# A nanobody against a fungal family 13 glycoside hydrolase

The site posed a problem of mixed chemistry. Acidic and basic side chains lay among aromatic rings, on a surface made of both strands and loops, so a binder had to cover nonpolar patches while finding partners for charges and backbone groups. The target was a glycoside hydrolase family 13 sequence from Basidiomycota, possibly a single domain of the enzyme, and the binder was a 122-residue nanobody. All structures and binding outcomes here were predicted from modeled interfaces, and none was measured.

Target sequence: MNNLETKYGWLSAPQAYVSLKHEVDKVIVFERAGVLFIFNFHPTQSFSDYRVGVEESGEYSVVLSSDEKEFGGHERVDTSITHFTTPMEWNNRKNFLQVYIPNRTCLVLAKH

Starting nanobody: QVQLVESGGGLVQPGGSLRLSCAASGFSNRILSSGWYRQAPGKQRELVARFNTGGTTNYADSVKGRFTISGDNAKNTVYLQMNSLKPEDTAVYYCNALEEDPDHPDLVRTYWGQGTQVTVSS

The two are predicted to dock like this:
């Protein structure tokens, strides 16, 4: 927790919008400059179709994942998948995606 | 369990029309969204048309004015009326639906049909 706050606090030239801090699921979601960041801090629980709010409609793909082998990950994230927005409000964003979020993983998604 | 069954695909001449149907069954919870996607050989799957709870619709730019999505709640069926068909519309068309998850509000359940082939050729 502290390292993540330091890392992202340091990187936060401001205007990050935090759409979710879920205490039970241990999931944090925020957007900065049109880029979507998803963190699953849960030690054991992965989520297969997690609803994540995004402001701009479009097609998104994972462009960075901490689930890569060099980070101790298990290579569970397929970066070739296209995620289509649904134009229904979720967590105060105009649209949502559904995303696979492995346990103990950070994902970064960007619009095509 | 949950099934999405597409029908109405086939071979049609340029300028022709087809009506696709997606019959849904086995859902126990509210359907948030349903729609049609297509995938041509060698291309990525793309959105064609989507109908959301509350009446909002979305269309791909390439089909606007030619395709119309509609629903029949009594039959749990979503339709895609395809007019003025072009060879570029040749693809497998997939029905898609998102169901609310009653046990976990932050999850949705995503379903896809098996697809129906549409071929536009002289």
């Amino acid at each position: 927790m502290n390292n993540l706050e330091t890392k992202y606090g340091w990187l936060s030239a401001p205007q990050a919008y935090v759409s979710l801090k879920h205490e039970v699921d241990k999931v944090i979601v925020f957007e900065r400059a049109g880029v979507l960041f998803i963190f699953n801090f849960h030690p054991t629980q992965s989520f297969s179709d997690y609803r994540v709010g995004v402001e701009e409609s479009g097609e998104y793909s994972v462009v960075l994942s901490s689930d890569e082998k060099e980070f101790g990950g298990h290579e569970r994230v397929d970066t070739s998948i296209t995620h289509f927005t649904t134009p229904m409000e979720w967590n105060n964003r105009k649209n949502f995606l559904q995303v696979y979020i492995p346990n103990r993983t950070c994902l970064v998604l960007a619009k095509h | 369990q949950v099934q999405l069954v597409e029908s109405g695909g086939g071979l049609v001449q340029p300028g022709g029309s087809l009506r696709l149907s997606c019959a849904a069954s086995g859902f126990s919870n509210r359907i948030l969204s349903s729609g049609w996607y297509r995938q041509a050989p060698g291309k990525q799957r793309e959105l064609v048309a989507r109908f959301n709870t509350g009446g909002t619709t979305n269309y791909a730019d390439s089909v606007k004015g030619r395709f119309t999505i509609s629903g029949d709640n009594a039959k749990n069926t979503v339709y895609l009326q395809m007019n003025s068909l072009k060879p570029e519309d040749t693809a497998v068309y997939y029905c898609n639906a998102l169901e609310e998850d009653p046990d976990h509000p932050d999850l949705v359940r995503t379903y896809w049909g098996q697809g129906t082939q549409v071929t536009v050729s002289s």

Numbering runs sequentially along each chain and follows no antibody scheme. In the starting model, the binder's CDR3 paired its backbone with target Asp49 and Arg51 and reached target His22, Asp25 and Tyr50. CDR1 and CDR2 covered target Pro87 and Met88, while framework residues rested on target Phe84. Every mutation was made in the binder, and each candidate was compared with its parent, the best design up to that point.

## The CDR3 loop and its CDR1 and CDR2 neighbors

The predicted affinity of the p.Leu32Tyr + p.Glu100Trp candidate sank far below the parent's. Binder Leu32 had rested against target Met88, and binder Glu100 had grazed target Arg51. The candidate could not be placed reliably on the target. Both side chains had grown and a charge complementary to the arginine had gone, but these effects could not be separated.

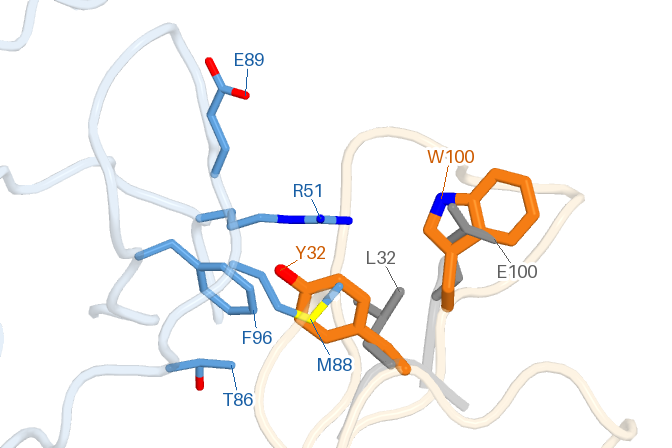
Mutations p.Leu32Tyr + p.Glu100Trp overlaid on the parent's pose near target Arg51, Met88 and Phe96, with old side chains gray, new ones orange and target residues blue. In every panel, a dashed line is a polar contact in that particular model; the text follows the consensus of the predictions, so the two can differ.

For p.Thr56Val + p.Leu107Phe, the prediction against the target was strongly unfavorable. Binder Thr56 had only brushed target Pro87, whereas binder Leu107 had nestled against target Phe47 and Tyr50. No dependable complex emerged. A rigid ring may have fitted poorly where the leucine sat, although the valine could also have contributed.

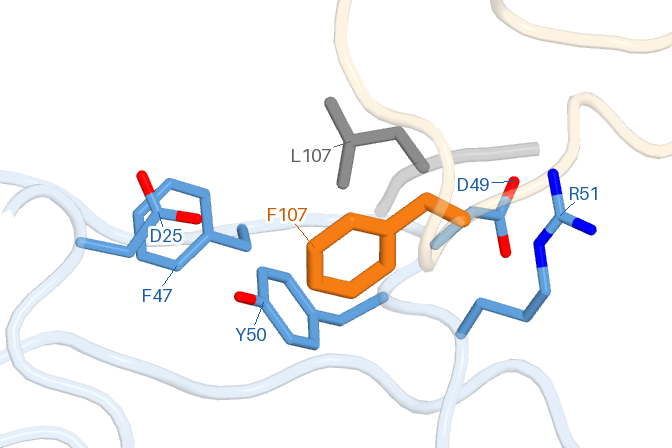
Mutation p.Leu107Phe overlaid on the parent's pose beside target Phe47 and Tyr50.

As a variant of the parent, p.Leu32Tyr + p.Asp106Glu was predicted to be about equally effective, and it was not kept. Binder Tyr32 retained target Met88 and added a hydrogen bond to target Arg51. Binder Glu106 preserved the aspartate's bonds to target His22 and the Arg51 backbone, but also its awkward closeness to acidic target Asp25. Elsewhere, gains such as a salt bridge from binder Glu100 to target Arg51 came with lost packing at target Pro87 and Gln98. Since tyrosine was tolerated here, Trp100 became the likelier problem in the first candidate.

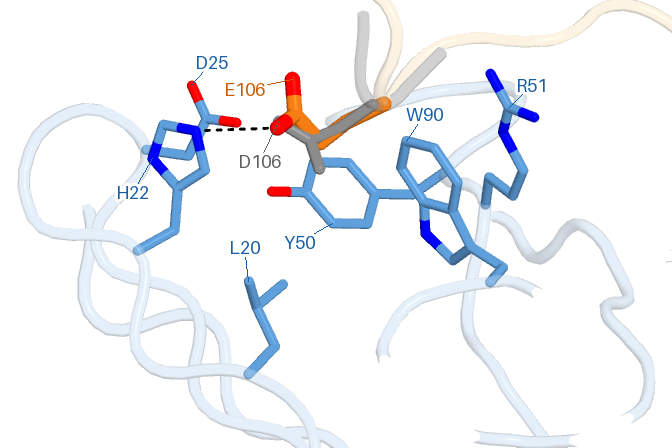
Mutation p.Asp106Glu among target His22, Asp25, Tyr50 and Arg51.

Computationally, the binder carrying p.His104Arg + p.Arg109His bound more favorably than the parent, and it became the new parent. Binder His104 had hydrogen-bonded to target Asp25; the longer, positively charged arginine formed a salt bridge with it. Position 109 skimmed target Asp49 both before and after. Binder Glu100 also gained a salt bridge to target Arg51, and binder Thr110 a hydrogen bond to target Gln98. Better charge pairing was a plausible cause, though neither mutation was tested alone.

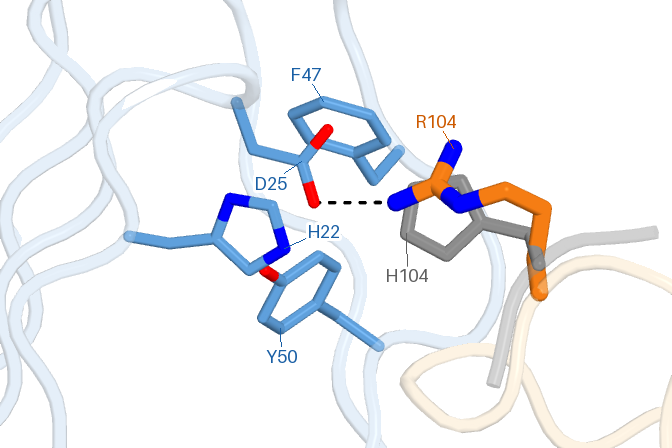
Mutation p.His104Arg near target His22, Asp25 and Phe47.

Candidate p.Leu107Trp gave a much worse predicted binder. In this parent, binder Leu107 leaned on target Tyr50, and tryptophan left the complex without a credible arrangement. Together with the earlier phenylalanine, this single change suggested that the position suited an aliphatic side chain better than a bulky ring.

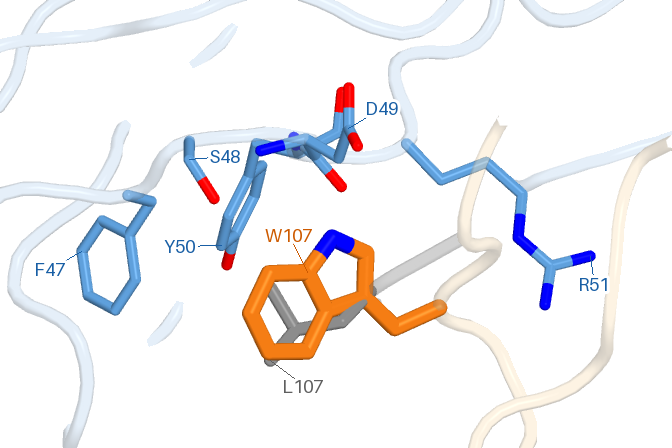
Mutation p.Leu107Trp overlaid on the parent's pose near target Phe47, Asp49 and Tyr50.

The pair p.Asn52Val + p.Val108Asp was evaluated for binding, and the computed call was strongly unfavorable. Binder Val52 kept the asparagine's contact with target Pro87 but lost Met88. Binder Asp108 made a salt bridge to target Arg51, giving up the valine's packing there and its backbone pairing with target Asp49. The nanobody shifted: framework Gln44 found new contacts, but binder Tyr37 left target Phe84, and the salt bridges of binder Glu100 and Arg104 broke. The new charge pair apparently could not make up for the original alignment.

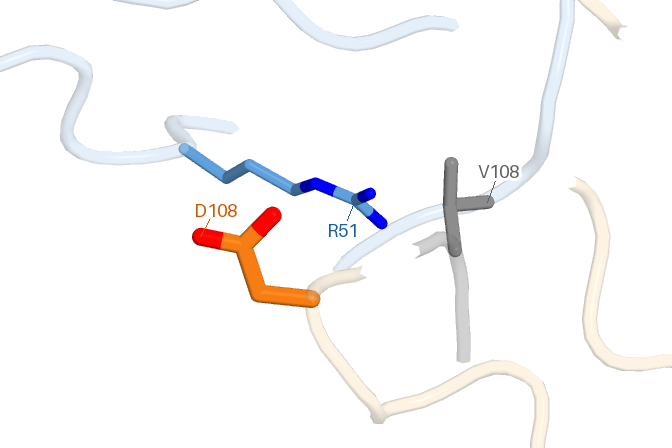
Mutation p.Val108Asp beside target Arg51, with the parent laid onto the candidate's pose.

The modeled affinity of the p.Asp106Tyr candidate fell below the parent's. Binder Tyr106 kept the backbone pairing with target Arg51 and removed the like-charge clash with target Asp25. It lay against target Leu20, His22, Tyr50 and Trp90 and hydrogen-bonded to target Asn91. However, the hydrogen bond to target His22 disappeared, and that polar interaction may have been worth more than the added surface.

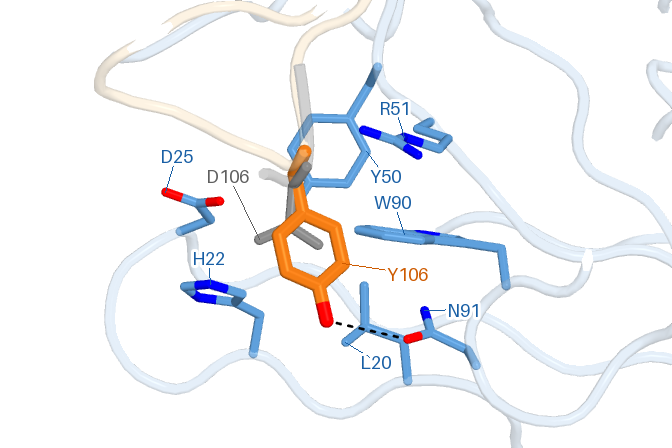
Mutation p.Asp106Tyr among target Leu20, His22, Tyr50, Trp90 and Asn91.

With p.Thr53Leu + p.Arg104Leu, the predicted effect on binding was heavily unfavorable. Binder Thr53 had been at the fringe of target Met88, while binder Arg104 had paired with target Asp25. The candidate found no trustworthy position. Leucine offers a carboxylate neither charge nor a hydrogen bond, which made position 104 the more obvious suspect.

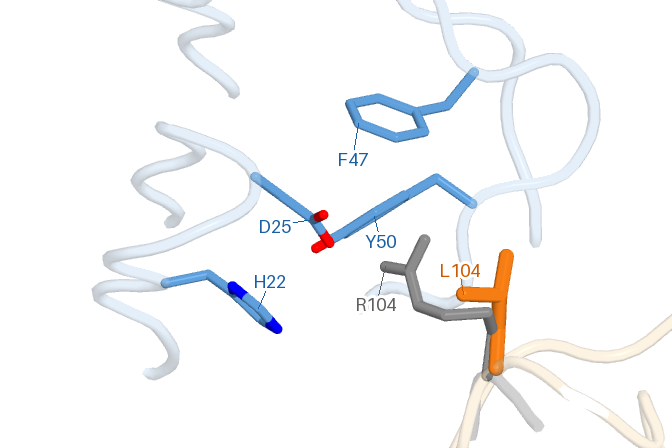
Mutation p.Arg104Leu overlaid on the parent's pose near target His22 and Asp25.

Relative to the parent, p.Arg104Asn + p.Pro105Gln was predicted to be a far weaker binder, and its placement was uncertain. Asparagine is too short and neutral to reproduce the salt bridge to target Asp25. Binder Pro105 had hydrogen-bonded through its backbone to target Arg51, and removing its ring may have loosened the loop as well.

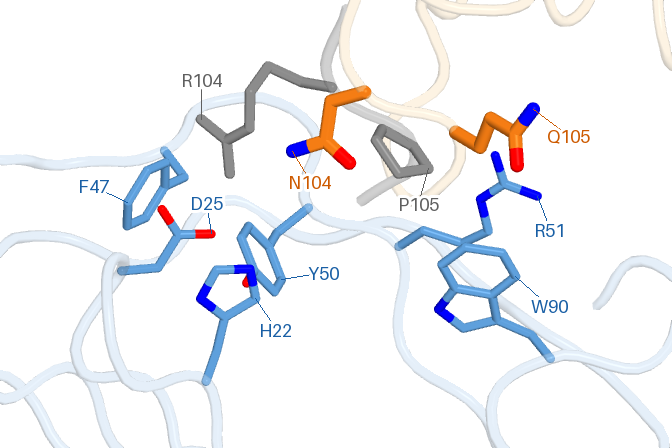
Mutations p.Arg104Asn + p.Pro105Gln overlaid on the parent's pose near target Asp25, Tyr50 and Arg51.

In the calculations, the binder carrying p.His109Tyr + p.Thr110Val compared very unfavorably with the parent. Binder His109 had lightly contacted target Asp49, and binder Thr110 had hydrogen-bonded to target Gln98. No reliable complex was obtained. A larger ring and a nonpolar side chain may have suited this polar stretch poorly, but their shares were unknown.

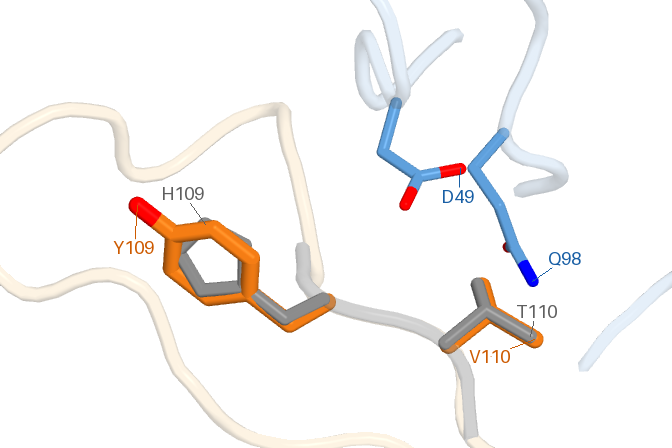
Mutations p.His109Tyr + p.Thr110Val overlaid on the parent's pose beside target Asp49 and Gln98.

## CDR2 and the charged residues of CDR3

Candidate p.Asn58Glu + p.Asp106Tyr gave essentially no change in predicted binding, so the parent stayed. Binder Tyr106 repeated its earlier contacts, again without the hydrogen bond to target His22. Binder Glu58, like the asparagine, merely brushed target Pro87. Because Tyr106 alone had been unfavorable, the glutamate seemed to compensate, for reasons the contacts did not reveal.

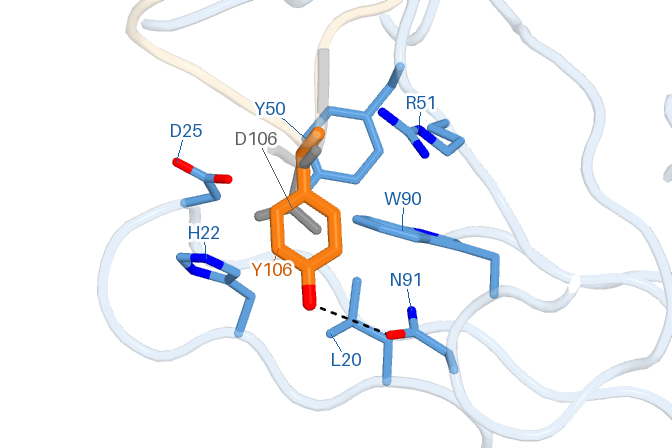
Mutation p.Asp106Tyr surrounded by target Leu20, His22, Tyr50, Trp90 and Asn91.

When p.Arg50Lys + p.Pro105Phe was evaluated, the predicted effect was strongly unfavorable. Binder Arg50 had hydrogen-bonded to the backbone of target Thr85, and binder Pro105 to target Arg51. The candidate had no convincing bound arrangement. Lysine keeps the charge but lacks arginine's reach and planar donor group, and the proline was again missing, so either change could have been responsible.

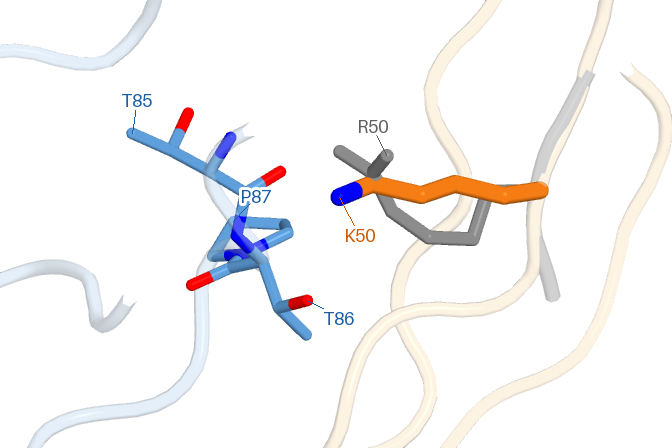
Mutation p.Arg50Lys overlaid on the parent's pose near target Thr85, Thr86 and Pro87.

The expected affinity of the p.Glu100Arg candidate dropped far below the parent's. Binder Glu100 had formed a salt bridge with target Arg51, and after the charge reversal the nanobody could not be positioned with confidence. Replacing attraction with repulsion was the natural inference, consistent with the poor showing of the Trp100 candidate, which also lacked the acid.

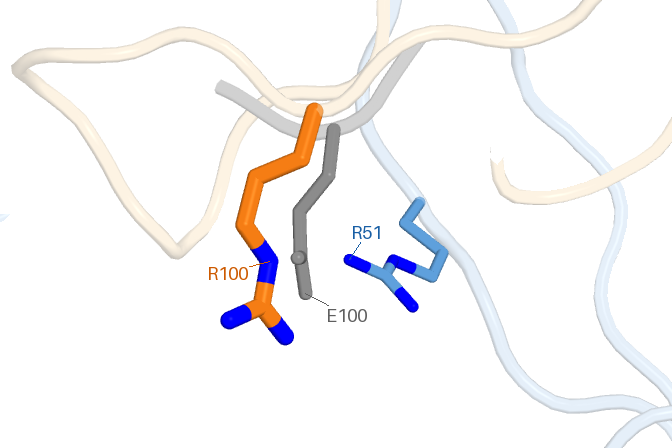
Mutation p.Glu100Arg overlaid on the parent's pose facing target Arg51.

For p.Asn58Asp, the prediction against the target was favorable, and this candidate became the parent. Binder Asp58 stayed at the margin of target Pro87, just as the asparagine had, so the contacts did not explain the gain. Along with the Glu58 result, it suggested that a negative charge was useful here.

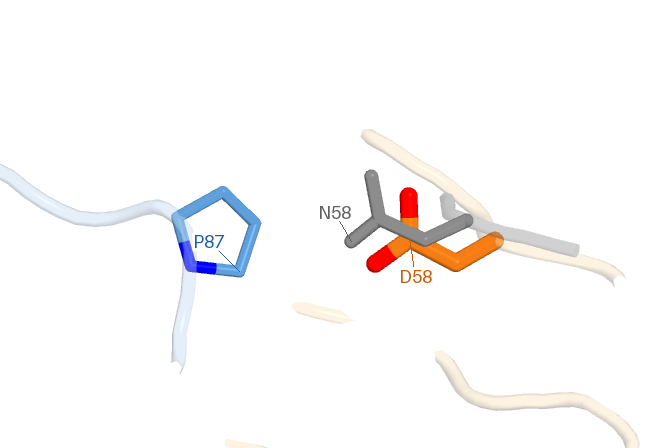
Mutation p.Asn58Asp beside target Pro87.

## The contacts around target Pro87 and Gln98

As a variant of that parent, p.Gly54Asn + p.Thr110Asn was a stronger predicted binder, and both mutations were carried forward. Binder Gly54 had made no steady contact, whereas Asn54 hydrogen-bonded to the backbone of target Pro87 and lay against target Met88. Binder Asn52 also engaged Met88, and binder Leu98 reached target Thr86. Binder Asn110 gave up the threonine's hydrogen bond to target Gln98 and only skirted that residue and Asp49, so the bond was evidently dispensable in this setting. The contacts pointed toward Asn54 as the source of the gain, although no candidate isolated it.

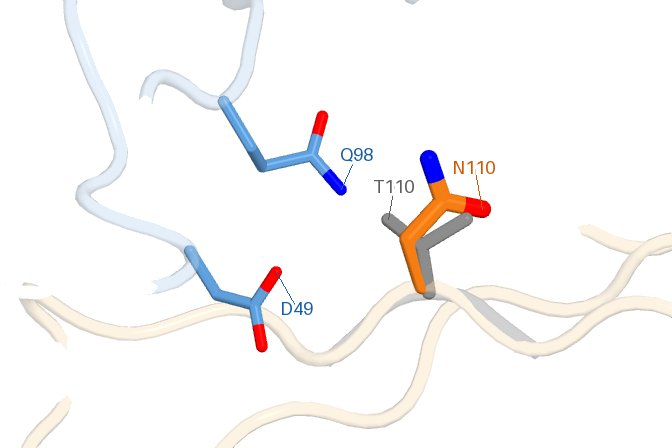
Mutation p.Thr110Asn near target Asp49 and Gln98.

Computationally, the binder carrying p.Asp58Ile + p.Val108Ser bound far less favorably than the parent. Binder Ile58 sat more closely against target Pro87 but removed the acid. Binder Ser108 kept the backbone pairing with target Asp49, stayed against Arg51 and hydrogen-bonded to Gln98, yet lost the valine's packing with target Phe96 and Gln98. Binder Leu32 also left Phe96. Binder Arg50 and Asn54 lost their hydrogen bonds to the target backbone, while binder Asn52 gained one. The pair appeared to have loosened both CDR2 and the nonpolar cluster.

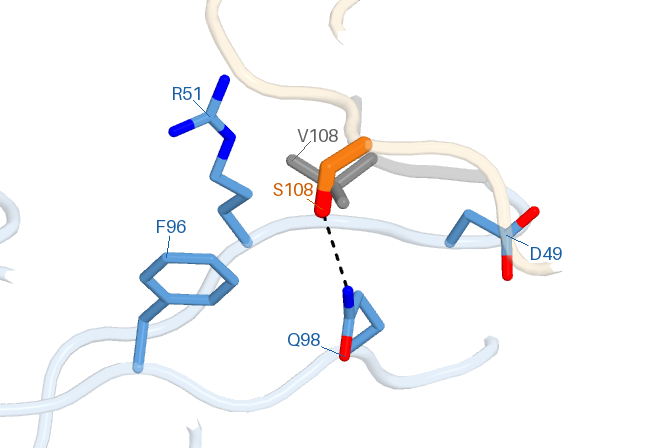
Mutation p.Val108Ser among target Asp49, Arg51, Phe96 and Gln98.

Candidate p.Val108Tyr gave a much worse predicted binder, with no dependable placement. Binder Val108 had fitted among target Arg51, Phe96 and Gln98 while its backbone paired with target Asp49. Tyrosine was probably too large for that space. With the aspartate and serine results, this suggested a need for a compact, nonpolar side chain, perhaps helped by valine's preference for strand conformations.

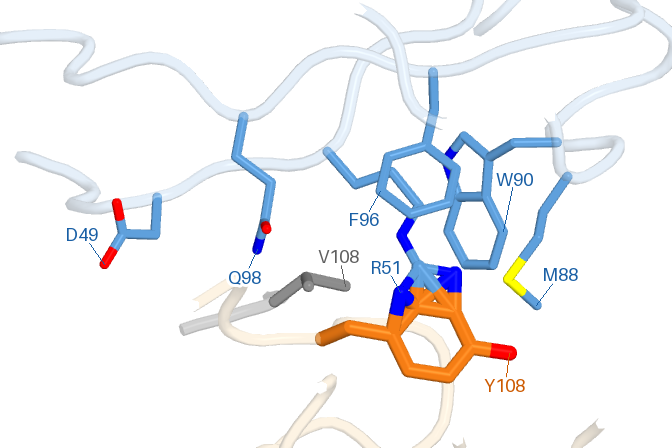
Mutation p.Val108Tyr overlaid on the parent's pose near target Asp49, Arg51, Phe96 and Gln98.

The pair p.Asn54Ser + p.Asp106Asn was evaluated, and the computed call on binding was unfavorable. The shorter binder Ser54 lost the asparagine's contacts with target Pro87 and Met88, and binder Asn52 also released Met88. Binder Asn106 kept its contacts with target His22, Tyr50 and Arg51 while removing the repulsion from target Asp25. The visible losses therefore lay in CDR2, although a neutral amide may also have been a weaker partner for the histidine.

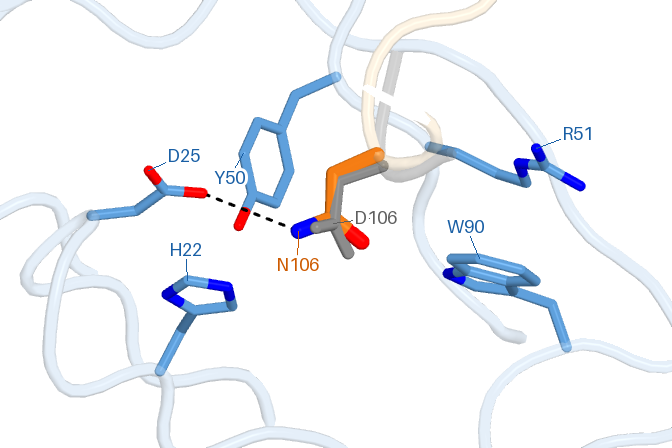
Mutation p.Asp106Asn among target His22, Asp25, Tyr50 and Arg51.

## The whole interface

The best design carried p.Gly54Asn + p.Asn58Asp + p.His104Arg + p.Arg109His + p.Thr110Asn. It was predicted to bind far better than the start, with a confidently modeled interface in which binder His109 also hydrogen-bonded to target Asp49.

Final nanobody: QVQLVESGGGLVQPGGSLRLSCAASGFSNRILSSGWYRQAPGKQRELVARFNTNGTTDYADSVKGRFTISGDNAKNTVYLQMNSLKPEDTAVYYCNALEEDPDRPDLVHNYWGQGTQVTVSS

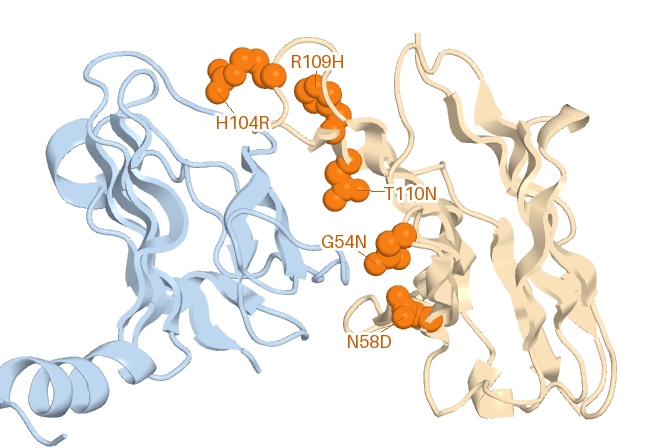
The final complex, with the target pale blue, the binder pale orange and the side chains that differ from the start as orange spheres.

The predictions favored a CDR3 held in backbone register with target Asp49 and Arg51 through binder positions 106 and 108. They favored compact valine at 108, leucine at 107 against target Tyr50, and an acid at 100 opposite target Arg51. Paired mutations also supported arginine at 104 opposite target Asp25 and proline at 105. At 106, an acid bonded to target His22 was never bettered, despite the neighboring like charge.

Along the target's Phe84 to Met88 loop, the predictions favored a binder side chain such as Asn54 that could reach the exposed backbone, and an acid at the peripheral position 58. Binder Arg50 supplied another bond to that backbone, while binder Tyr37, Leu32 and Leu98 covered target Phe84, Met88 and Phe96, although their individual value was not established.

The changes to avoid were large aromatic rings at binder 107 or 108, a positive charge at 100 and, on the less direct evidence of paired mutations, a polar side chain at 108 or the loss of a partner for target Asp25. Extra surface or a new salt bridge brought no predicted gain when it cost the existing backbone pairing or well-matched polar contacts.